# Editing a nanobody against a rhodanese-related sulfurtransferase

We begin with a nanobody that rests all three CDR loops on a rhodanese-related sulfurtransferase from Owenweeksia hongkongensis. Every structure and every change in binding here comes from computation, not measurement.

The target: MFRLTKNKITLKIYNMKKLVYLMFPMLVFMASCGAQSTGDKDVTVAEAREMIKDDKVVIIDVRTPEEYEKGHLEGATLINFFGDDFDQKIAELPKDQEYLVYCHSGNRSGKAVKKMEEAGFTNTHNMTGGWSSWSAEVESKK

The starting nanobody: QVQLVESGGGLVQAGGSLRLSCAASGSTIYLFRMGWYRQAPGKQRELVAAINLLGEITYADSVKGRFTLSRDNAKNTVYLQMNSLKPEDTAVYYCNVNRGKDYWGQGTQVTVSS

The two are predicted to dock like this:
């Protein structure tokens, strides 16, 4: 008969300690949220403008020669993604240099950055929106 | 900062030759567009020759076949060999690097006497 009272008290203490004990493990798992993206990521036109101000980024235009002649980012070097020599030209570049890669809309340059990463480049960025967004932003500032 | 030091200018008779040098400071400068511009009195600065990271060279039409641009990547130096010089080539010649923006040397005078 006297054991029933002890069981009820034990059950209450267990429930309160269980609640506190459950909160403690969640603090340990917050350390795994620091999954770092690799050094290569997509950038917006605004972010690309900031990168260019540092004057250390090499700018690669992966469009066609005809597109390049119509207008391109200041200081960009043309390496046509569809050219037969694309892989050869990329293979001769230093792989630890920072690159900003763009095309008309970001599609060709997304594929180009993927090829560069597979070739061991460690600091490449695709400019999303490409020349289309870059040139439209210049027009809107007028 | 990028620093550019030109040398090799001077006075020469028409038909003569000069070689300009531009030494650039900084690592990996050769990955950026480098070259030479010139400015005659009362005229705007104009492109003479430039070389890109792939070694592709652009010349102004007025100097094609007479001028040769070359680069030594180990020395961060570009050279402009100027042959068959004409009085019209008289100008201040400026070294240029385009690295996010244009960097300029102080210039070197080239004078071609007739």
């Amino acid at each position: 008969m006297f054991r029933l009272t002890k069981n009820k008290i034990t059950l209450k203490i267990y429930n309160m300690k269980k609640l506190v004990y459950l909160m403690f493990p969640m603090l340990v798992f917050m350390a795994s949220c620091g999954a770092q993206s690799t050094g290569d990521k997509d950038v917006t036109v605004a972010e690309a403008r900031e990168m260019i101000k540092d004057d250390k980024v090499v700018i690669i235009d992966v469009r066609t020669p005809e597109e390049y002649e119509k207008g391109h980012l200041e200081g960009a070097t043309l390496i046509n993604f569809f050219g037969d020599d694309f892989d050869q030209k990329i293979a001769e570049l230093p792989k630890d240099q920072e690159y900003l890669v763009y095309c008309h809309s970001g599609n060709r340059s997304g594929k180009a950055v993927k090829k560069m990463e597979e070739a061991g480049f460690t600091n490449t960025h695709n400019m999303t929106g490409g020349w289309s967004s870059w040139s439209a932003e210049v027009e809107s500032k007028k | 900062q990028v620093q550019l030091v030109e040398s090799g200018g001077g006075l020469v008779q028409a038909g003569g030759s000069l070689r300009l040098s531009c030494a650039a400071s900084g690592s990996t400068i050769y990955l950026f567009r480098m070259g030479w511009y010139r400015q005659a009195p009362g005229k705007q600065r104009e492109l003479v020759a430039a070389i890109n990271l792939l070694g592709e060279i652009t010349y102004a039409d007025s100097v094609k076949g007479r001028f040769t641009l070359s680069r030594d990547n180990a020395k961060n130096t570009v050279y402009l060999q100027m042959n068959s010089l004409k009085p019209e080539d008289t100008a201040v010649y400026y070294c240029n690097v385009n690295r996010g923006k244009d960097y300029w040397g102080q210039g070197t005078q080239v004078t071609v006497s007739s």

Numbering runs sequentially along each chain. In CDR1, Leu31 and Phe32 lie around target Val58. In CDR2, Leu53 and Leu54 cover target Thr77, Ile79 and Leu93, while Glu56 pairs with target Lys89. CDR3 meets two acidic loop residues, target Asp55 and Glu74. Each mutant is made from the best design so far, which we call the parent sequence.

## Phe32Leu and Asn52Ser

Phe32 sits against target Val57 and Val58, and Asn52, in CDR2, grazes target Thr77. Carrying Phe32Leu and Asn52Ser, the nanobody is probably a far weaker binder than the parent sequence, so we drop both. No reliable pose emerges. Leucine may cover the valines less well than a ring, but either edit could be responsible.

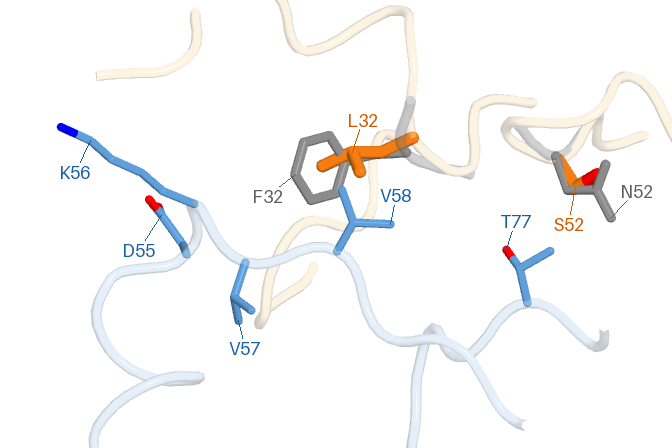
Phe32Leu and Asn52Ser are overlaid on the parent pose, old side chains gray and new ones orange, with target Val57, Val58 and Thr77 in blue. The close-ups each come from a single predicted structure, whose polar contacts are dashed; a bond that most other predictions lack is treated as absent in the text.

## Tyr103Lys

Here we examine Tyr103Lys, replacing a CDR3 residue that hydrogen-bonds to target Asp55. Predicted binding is enhanced, and the edit joins the parent sequence. The lysine finds no lasting partner, but binder Asn52 now touches target Thr77, and binder Asn98 touches target Gly75. Positive charge may suit this acidic neighborhood.

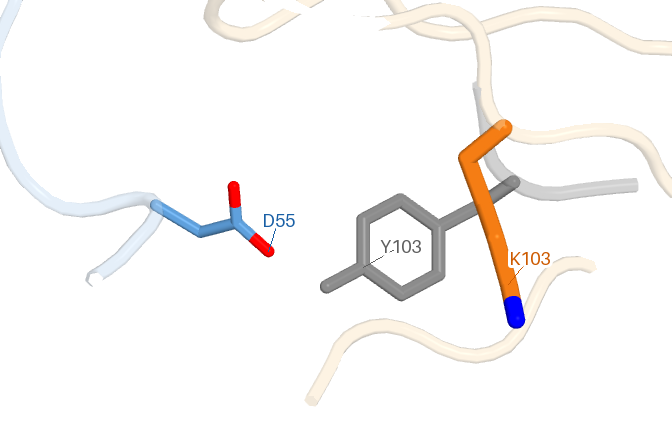
Tyr103Lys is shown with target Asp55.

## Leu54Thr

Leu54 leans on target Thr77, Ile79 and Lys89. Should Leu54Thr be adopted, we expect the target to be held more weakly, so leucine stays. Threonine still reaches target Ile79 and Lys89 but loses Thr77, suggesting that a shorter, more polar side chain covers this patch poorly.

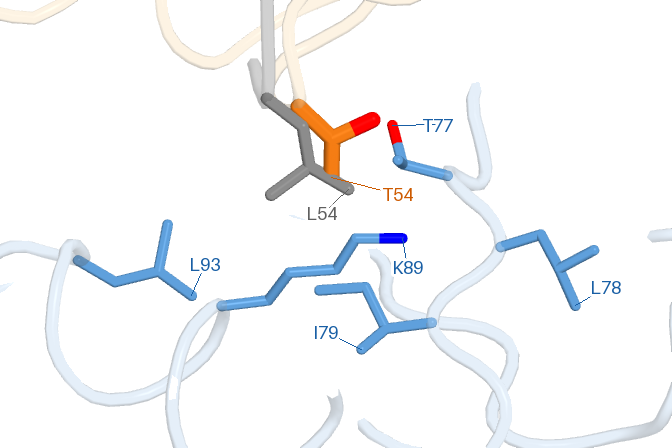
Leu54Thr appears beside target Thr77, Ile79 and Lys89.

## Leu31Ile, Phe32Val, Glu56Ser and Gly100Ile

Leu31 touches target Val58, Pro94 and Gln97, and Phe32 lies along target Lys56 to Val58. Glu56 bridges to target Lys89, while Gly100 skims the target around Glu74. Carrying all four edits, the nanobody probably binds far more weakly, and we keep none. Its placement is uncertain. Losing both a ring and a salt bridge is one plausible cause.

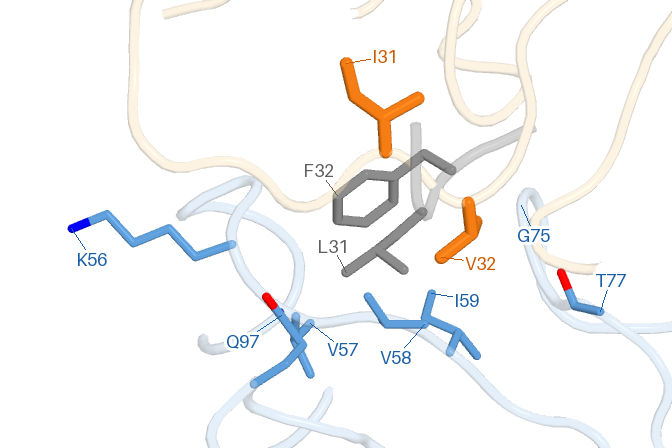
Phe32Val and Leu31Ile are overlaid on the parent pose near target Val57, Val58 and Gln97.

## Leu53Gln

Here Leu53Gln changes a side chain nestled against target Thr77 and Leu93. Predicted binding is greatly diminished, and the parent sequence stands. There is no dependable pose to inspect, but this edit comes alone. Glutamine is close to leucine in size, so the likely cost is burying a polar amide against a hydrophobic surface.

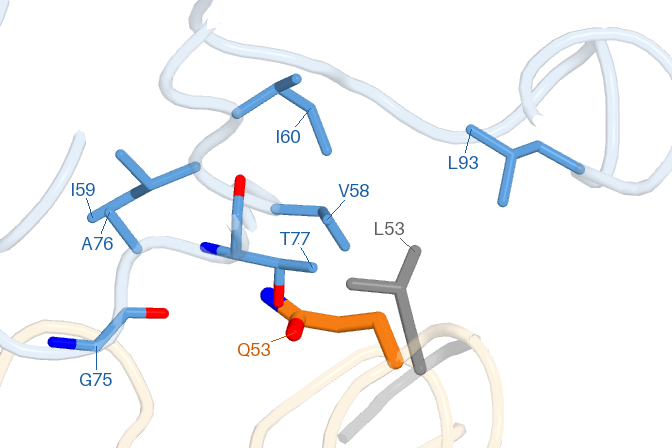
Leu53Gln is overlaid on the parent pose among target Val58, Thr77 and Leu93.

## Tyr30Phe and Leu31Phe

In CDR1, Tyr30 brushes target Pro94, and Leu31 rests on target Val58, Pro94 and Gln97. Should both become phenylalanine, the target is predicted to be held far more weakly, so we pass them over. The nanobody finds no convincing position. A ring at 31 may be too bulky, though the lost hydroxyl at 30 could also matter.

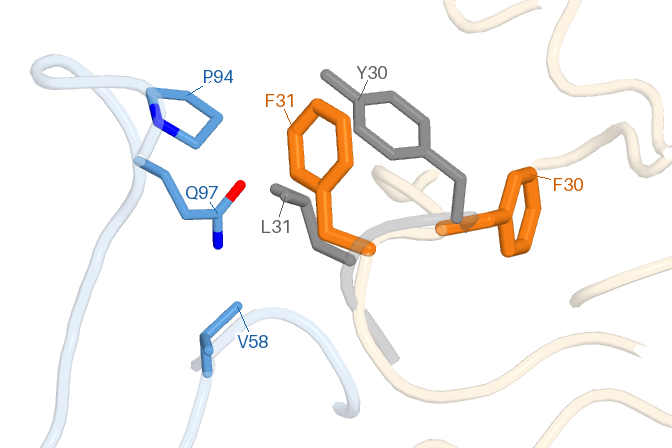
Leu31Phe and Tyr30Phe appear with target Val58, Pro94 and Gln97.

## Asn52His and Arg99Ile

Asn52 touches target Thr77, while Arg99 forms a salt bridge with target Asp55 and hydrogen-bonds to its backbone. Carrying Asn52His and Arg99Ile, the nanobody is probably a much weaker binder, and both are discarded. The pose is unresolved. Isoleucine cannot replace arginine's polar bonds, and histidine may crowd CDR2, but we cannot separate the two.

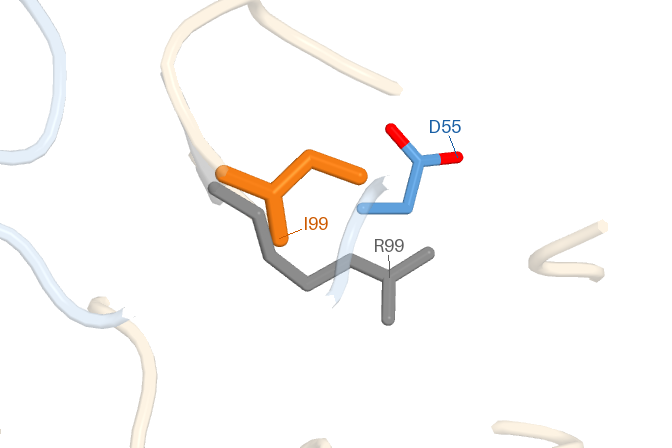
Arg99Ile is shown with target Asp55.

## Tyr30Phe, Leu53Lys, Leu54Phe and Asp102Phe

Here the edits reach all three loops. Tyr30 grazes target Pro94, the leucines cover target Thr77, Ile79, Lys89 and Leu93, and Asp102 sits near the like charge of target Glu74. Computed binding is sharply diminished, so nothing carries forward. Without a trustworthy pose, we can only infer that lysine on the hydrophobic patch may outweigh any relief of repulsion.

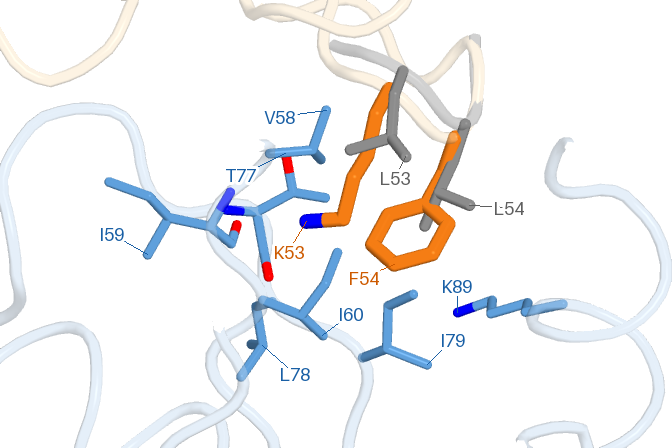
Leu53Lys and Leu54Phe are overlaid on the parent pose near target Val58, Thr77, Ile79 and Lys89.

## Asn52Asp and Glu56Pro

Asn52 lies against target Thr77, and Glu56 pairs with target Lys89. Should Asn52Asp and Glu56Pro be adopted, we expect a far weaker hold, so the parent sequence remains. No clear binding arrangement appears. Proline cannot make the salt bridge and may distort CDR2, while aspartate may put charge in a partly buried spot.

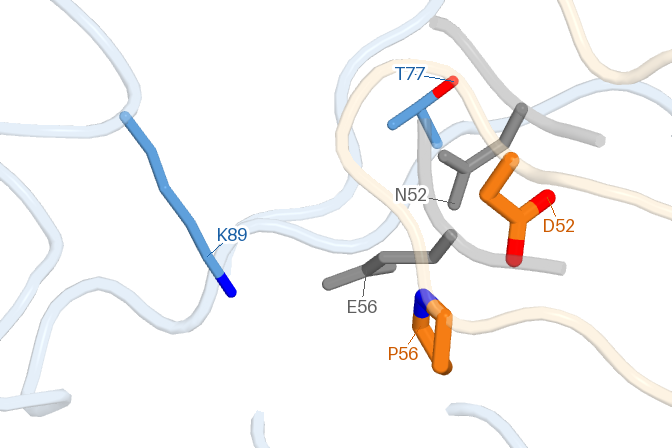
Glu56Pro and Asn52Asp appear with target Thr77 and Lys89.

## Leu53Tyr and Leu54Tyr

Both leucines touch target Thr77, with Leu53 also on target Leu93 and Leu54 on target Ile79 and Lys89. Carrying two tyrosines instead, the nanobody probably binds far more weakly, and we set it aside. It cannot be placed with confidence. Two large rings with polar tips may exceed the room available.

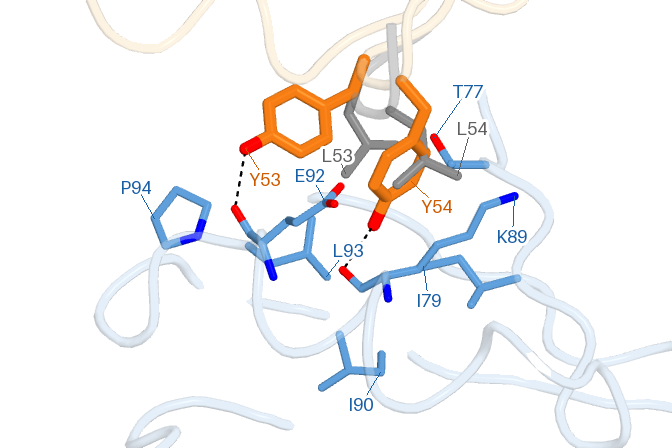
Leu54Tyr and Leu53Tyr are shown with target Thr77, Ile79, Lys89 and Leu93.

## Leu53Ile and Arg99Asn

Here we edit Leu53, which touches target Thr77 and Leu93, and Arg99, the partner of target Asp55. Predicted binding is enhanced, and both edits enter the parent sequence.

Ile53 keeps leucine's contacts and adds target Val58, whereas Asn99 gives up the salt bridge and only skims the surface. Binder Phe32, Arg33 and Leu54 gain target Asp55, Gly75 and Leu93 respectively, while Leu31 loses target Val58 and Phe32 loses target Val57. A better hydrophobic fit in CDR2 is plausible, although neither edit is tested alone.

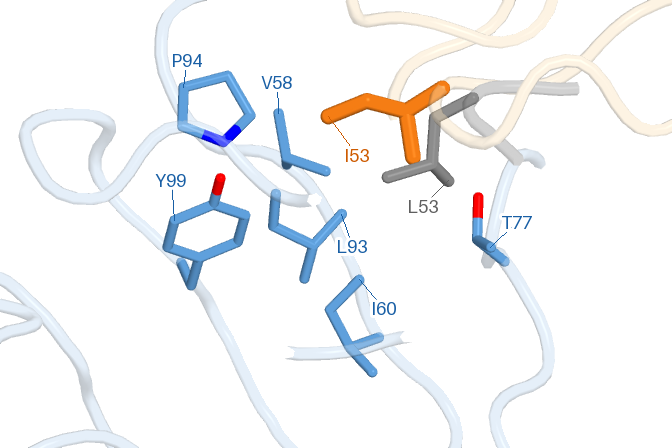
Leu53Ile appears among target Val58, Thr77 and Leu93.

## Leu31Tyr, Leu54Ile, Asn98Thr and Gly100Ala

Leu31 now touches target Gln97, and Leu54 spans target Thr77, Ile79, Lys89 and Leu93. Asn98 and Gly100 both hydrogen-bond to target Glu74, the glycine backbone to backbone. Should these four edits be adopted, the target is predicted to be held much more weakly, so we decline them.

Tyr31, Thr98 and Ala100 make no persistent contact, and Ile54 loses target Leu93. Binder Lys103 also loses a salt bridge to target Asp55 that it makes in the current parent sequence. A loosened CDR3 may explain much of the drop.

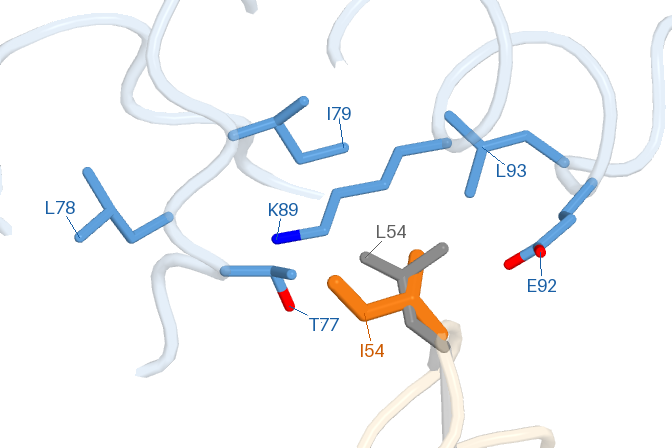
Leu54Ile is shown with target Thr77, Ile79, Lys89 and Leu93.

## Thr28Asp

Thr28, in CDR1, only brushes target Gln97. Carrying Thr28Asp, the nanobody is probably a weaker binder than the parent sequence, so threonine stays. The aspartate has no stable partner, and the contacts do not explain the loss.

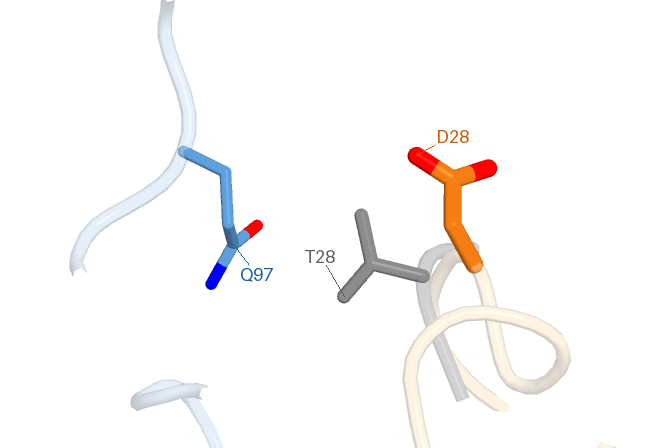
Thr28Asp appears with target Gln97.

## Ile29Ser, Phe32Tyr, Asn99Arg and Gly100Arg

Here we edit CDR1 and CDR3 together. Ile29 has no regular partner, Phe32 rests on target Asp55, Lys56 and Val58, Asn99 hovers around target Asp55, and Gly100 bonds to the backbone of target Glu74. Modelled binding is enhanced, and all four edits are kept.

The pose shifts. Tyr32 hydrogen-bonds to the backbone of target Asp55 and Val57. Arg99 returns in a new role, bonding to the backbone of target Ile52, Asp54 and Val57 and lying against target Ile52, Ile59 and Gly75. Arg100 touches target Asp55, while Ser29 stays unengaged. Binder Asn98 moves from target Glu74 to Asp55, and binder Lys101 forms a salt bridge with that glutamate. Ile53 gains target Pro94, and Leu31 leaves target Gln97. The new backbone bonds likely help, but no single edit can take the credit.

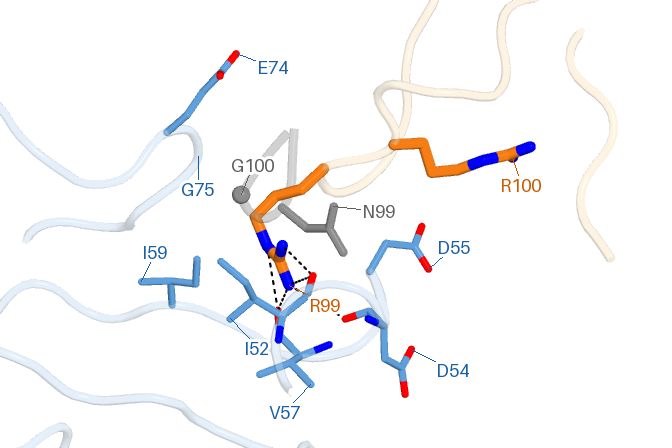
Asn99Arg and Gly100Arg are shown with target Ile52, Asp54, Asp55, Val57 and Glu74.

## Lys101Gly

Lys101 lies against target Glu74 and pairs with its charge. Should Lys101Gly be adopted, we expect the target to be held about equally tightly, and the parent sequence keeps its lysine. Glycine makes no sustained contact, so the salt bridge seems to add little, perhaps because water competes for both charges.

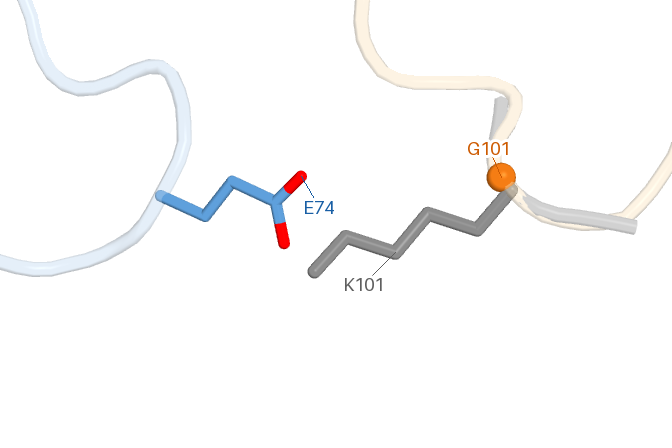
Lys101Gly appears with target Glu74.

## The resulting design and what this target wants

The best design overall carries Ile29Ser, Phe32Tyr, Leu53Ile, Gly100Arg and Tyr103Lys, with position 99 back at arginine. It is predicted to bind far better than the start, through a confidently modelled interface.

Its sequence: QVQLVESGGGLVQAGGSLRLSCAASGSTSYLYRMGWYRQAPGKQRELVAAINILGEITYADSVKGRFTLSRDNAKNTVYLQMNSLKPEDTAVYYCNVNRRKDKWGQGTQVTVSS

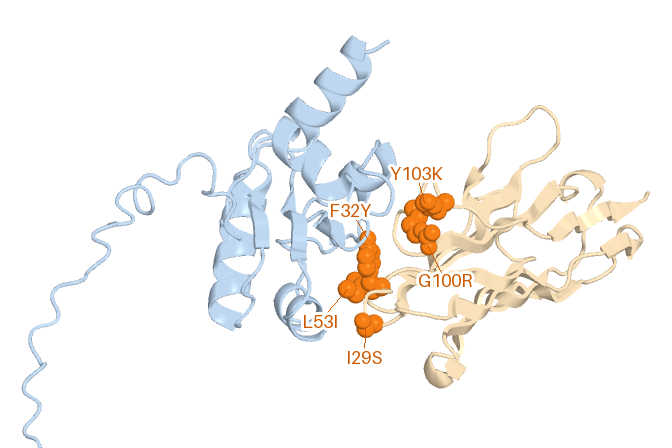
The whole final complex shows the target in pale blue and the binder in pale orange, with side chains that differ from the start as orange spheres.

The predictions favor medium-sized aliphatic side chains at binder positions 53 and 54, here isoleucine and leucine, over target Val58, Thr77, Ile79 and Leu93. This is the clearest lesson, because a lone polar edit at either position weakens predicted binding. On evidence from combined edits, they also favor Tyr32 and Arg99, which can donate hydrogen bonds to the target backbone between Ile52 and Val57. A positively charged CDR3 appears to suit target Asp55 and Glu74, although Lys101 looks dispensable. Binder Glu56 is retained opposite target Lys89, but is never tested alone.

The predictions argue against polar side chains at 53 and 54 and against aspartate at 28. More tentatively, since these edits come with others, they disfavor aromatic rings at 31, 53 and 54, small aliphatic side chains at 32, and replacing binder Asn52 or Glu56.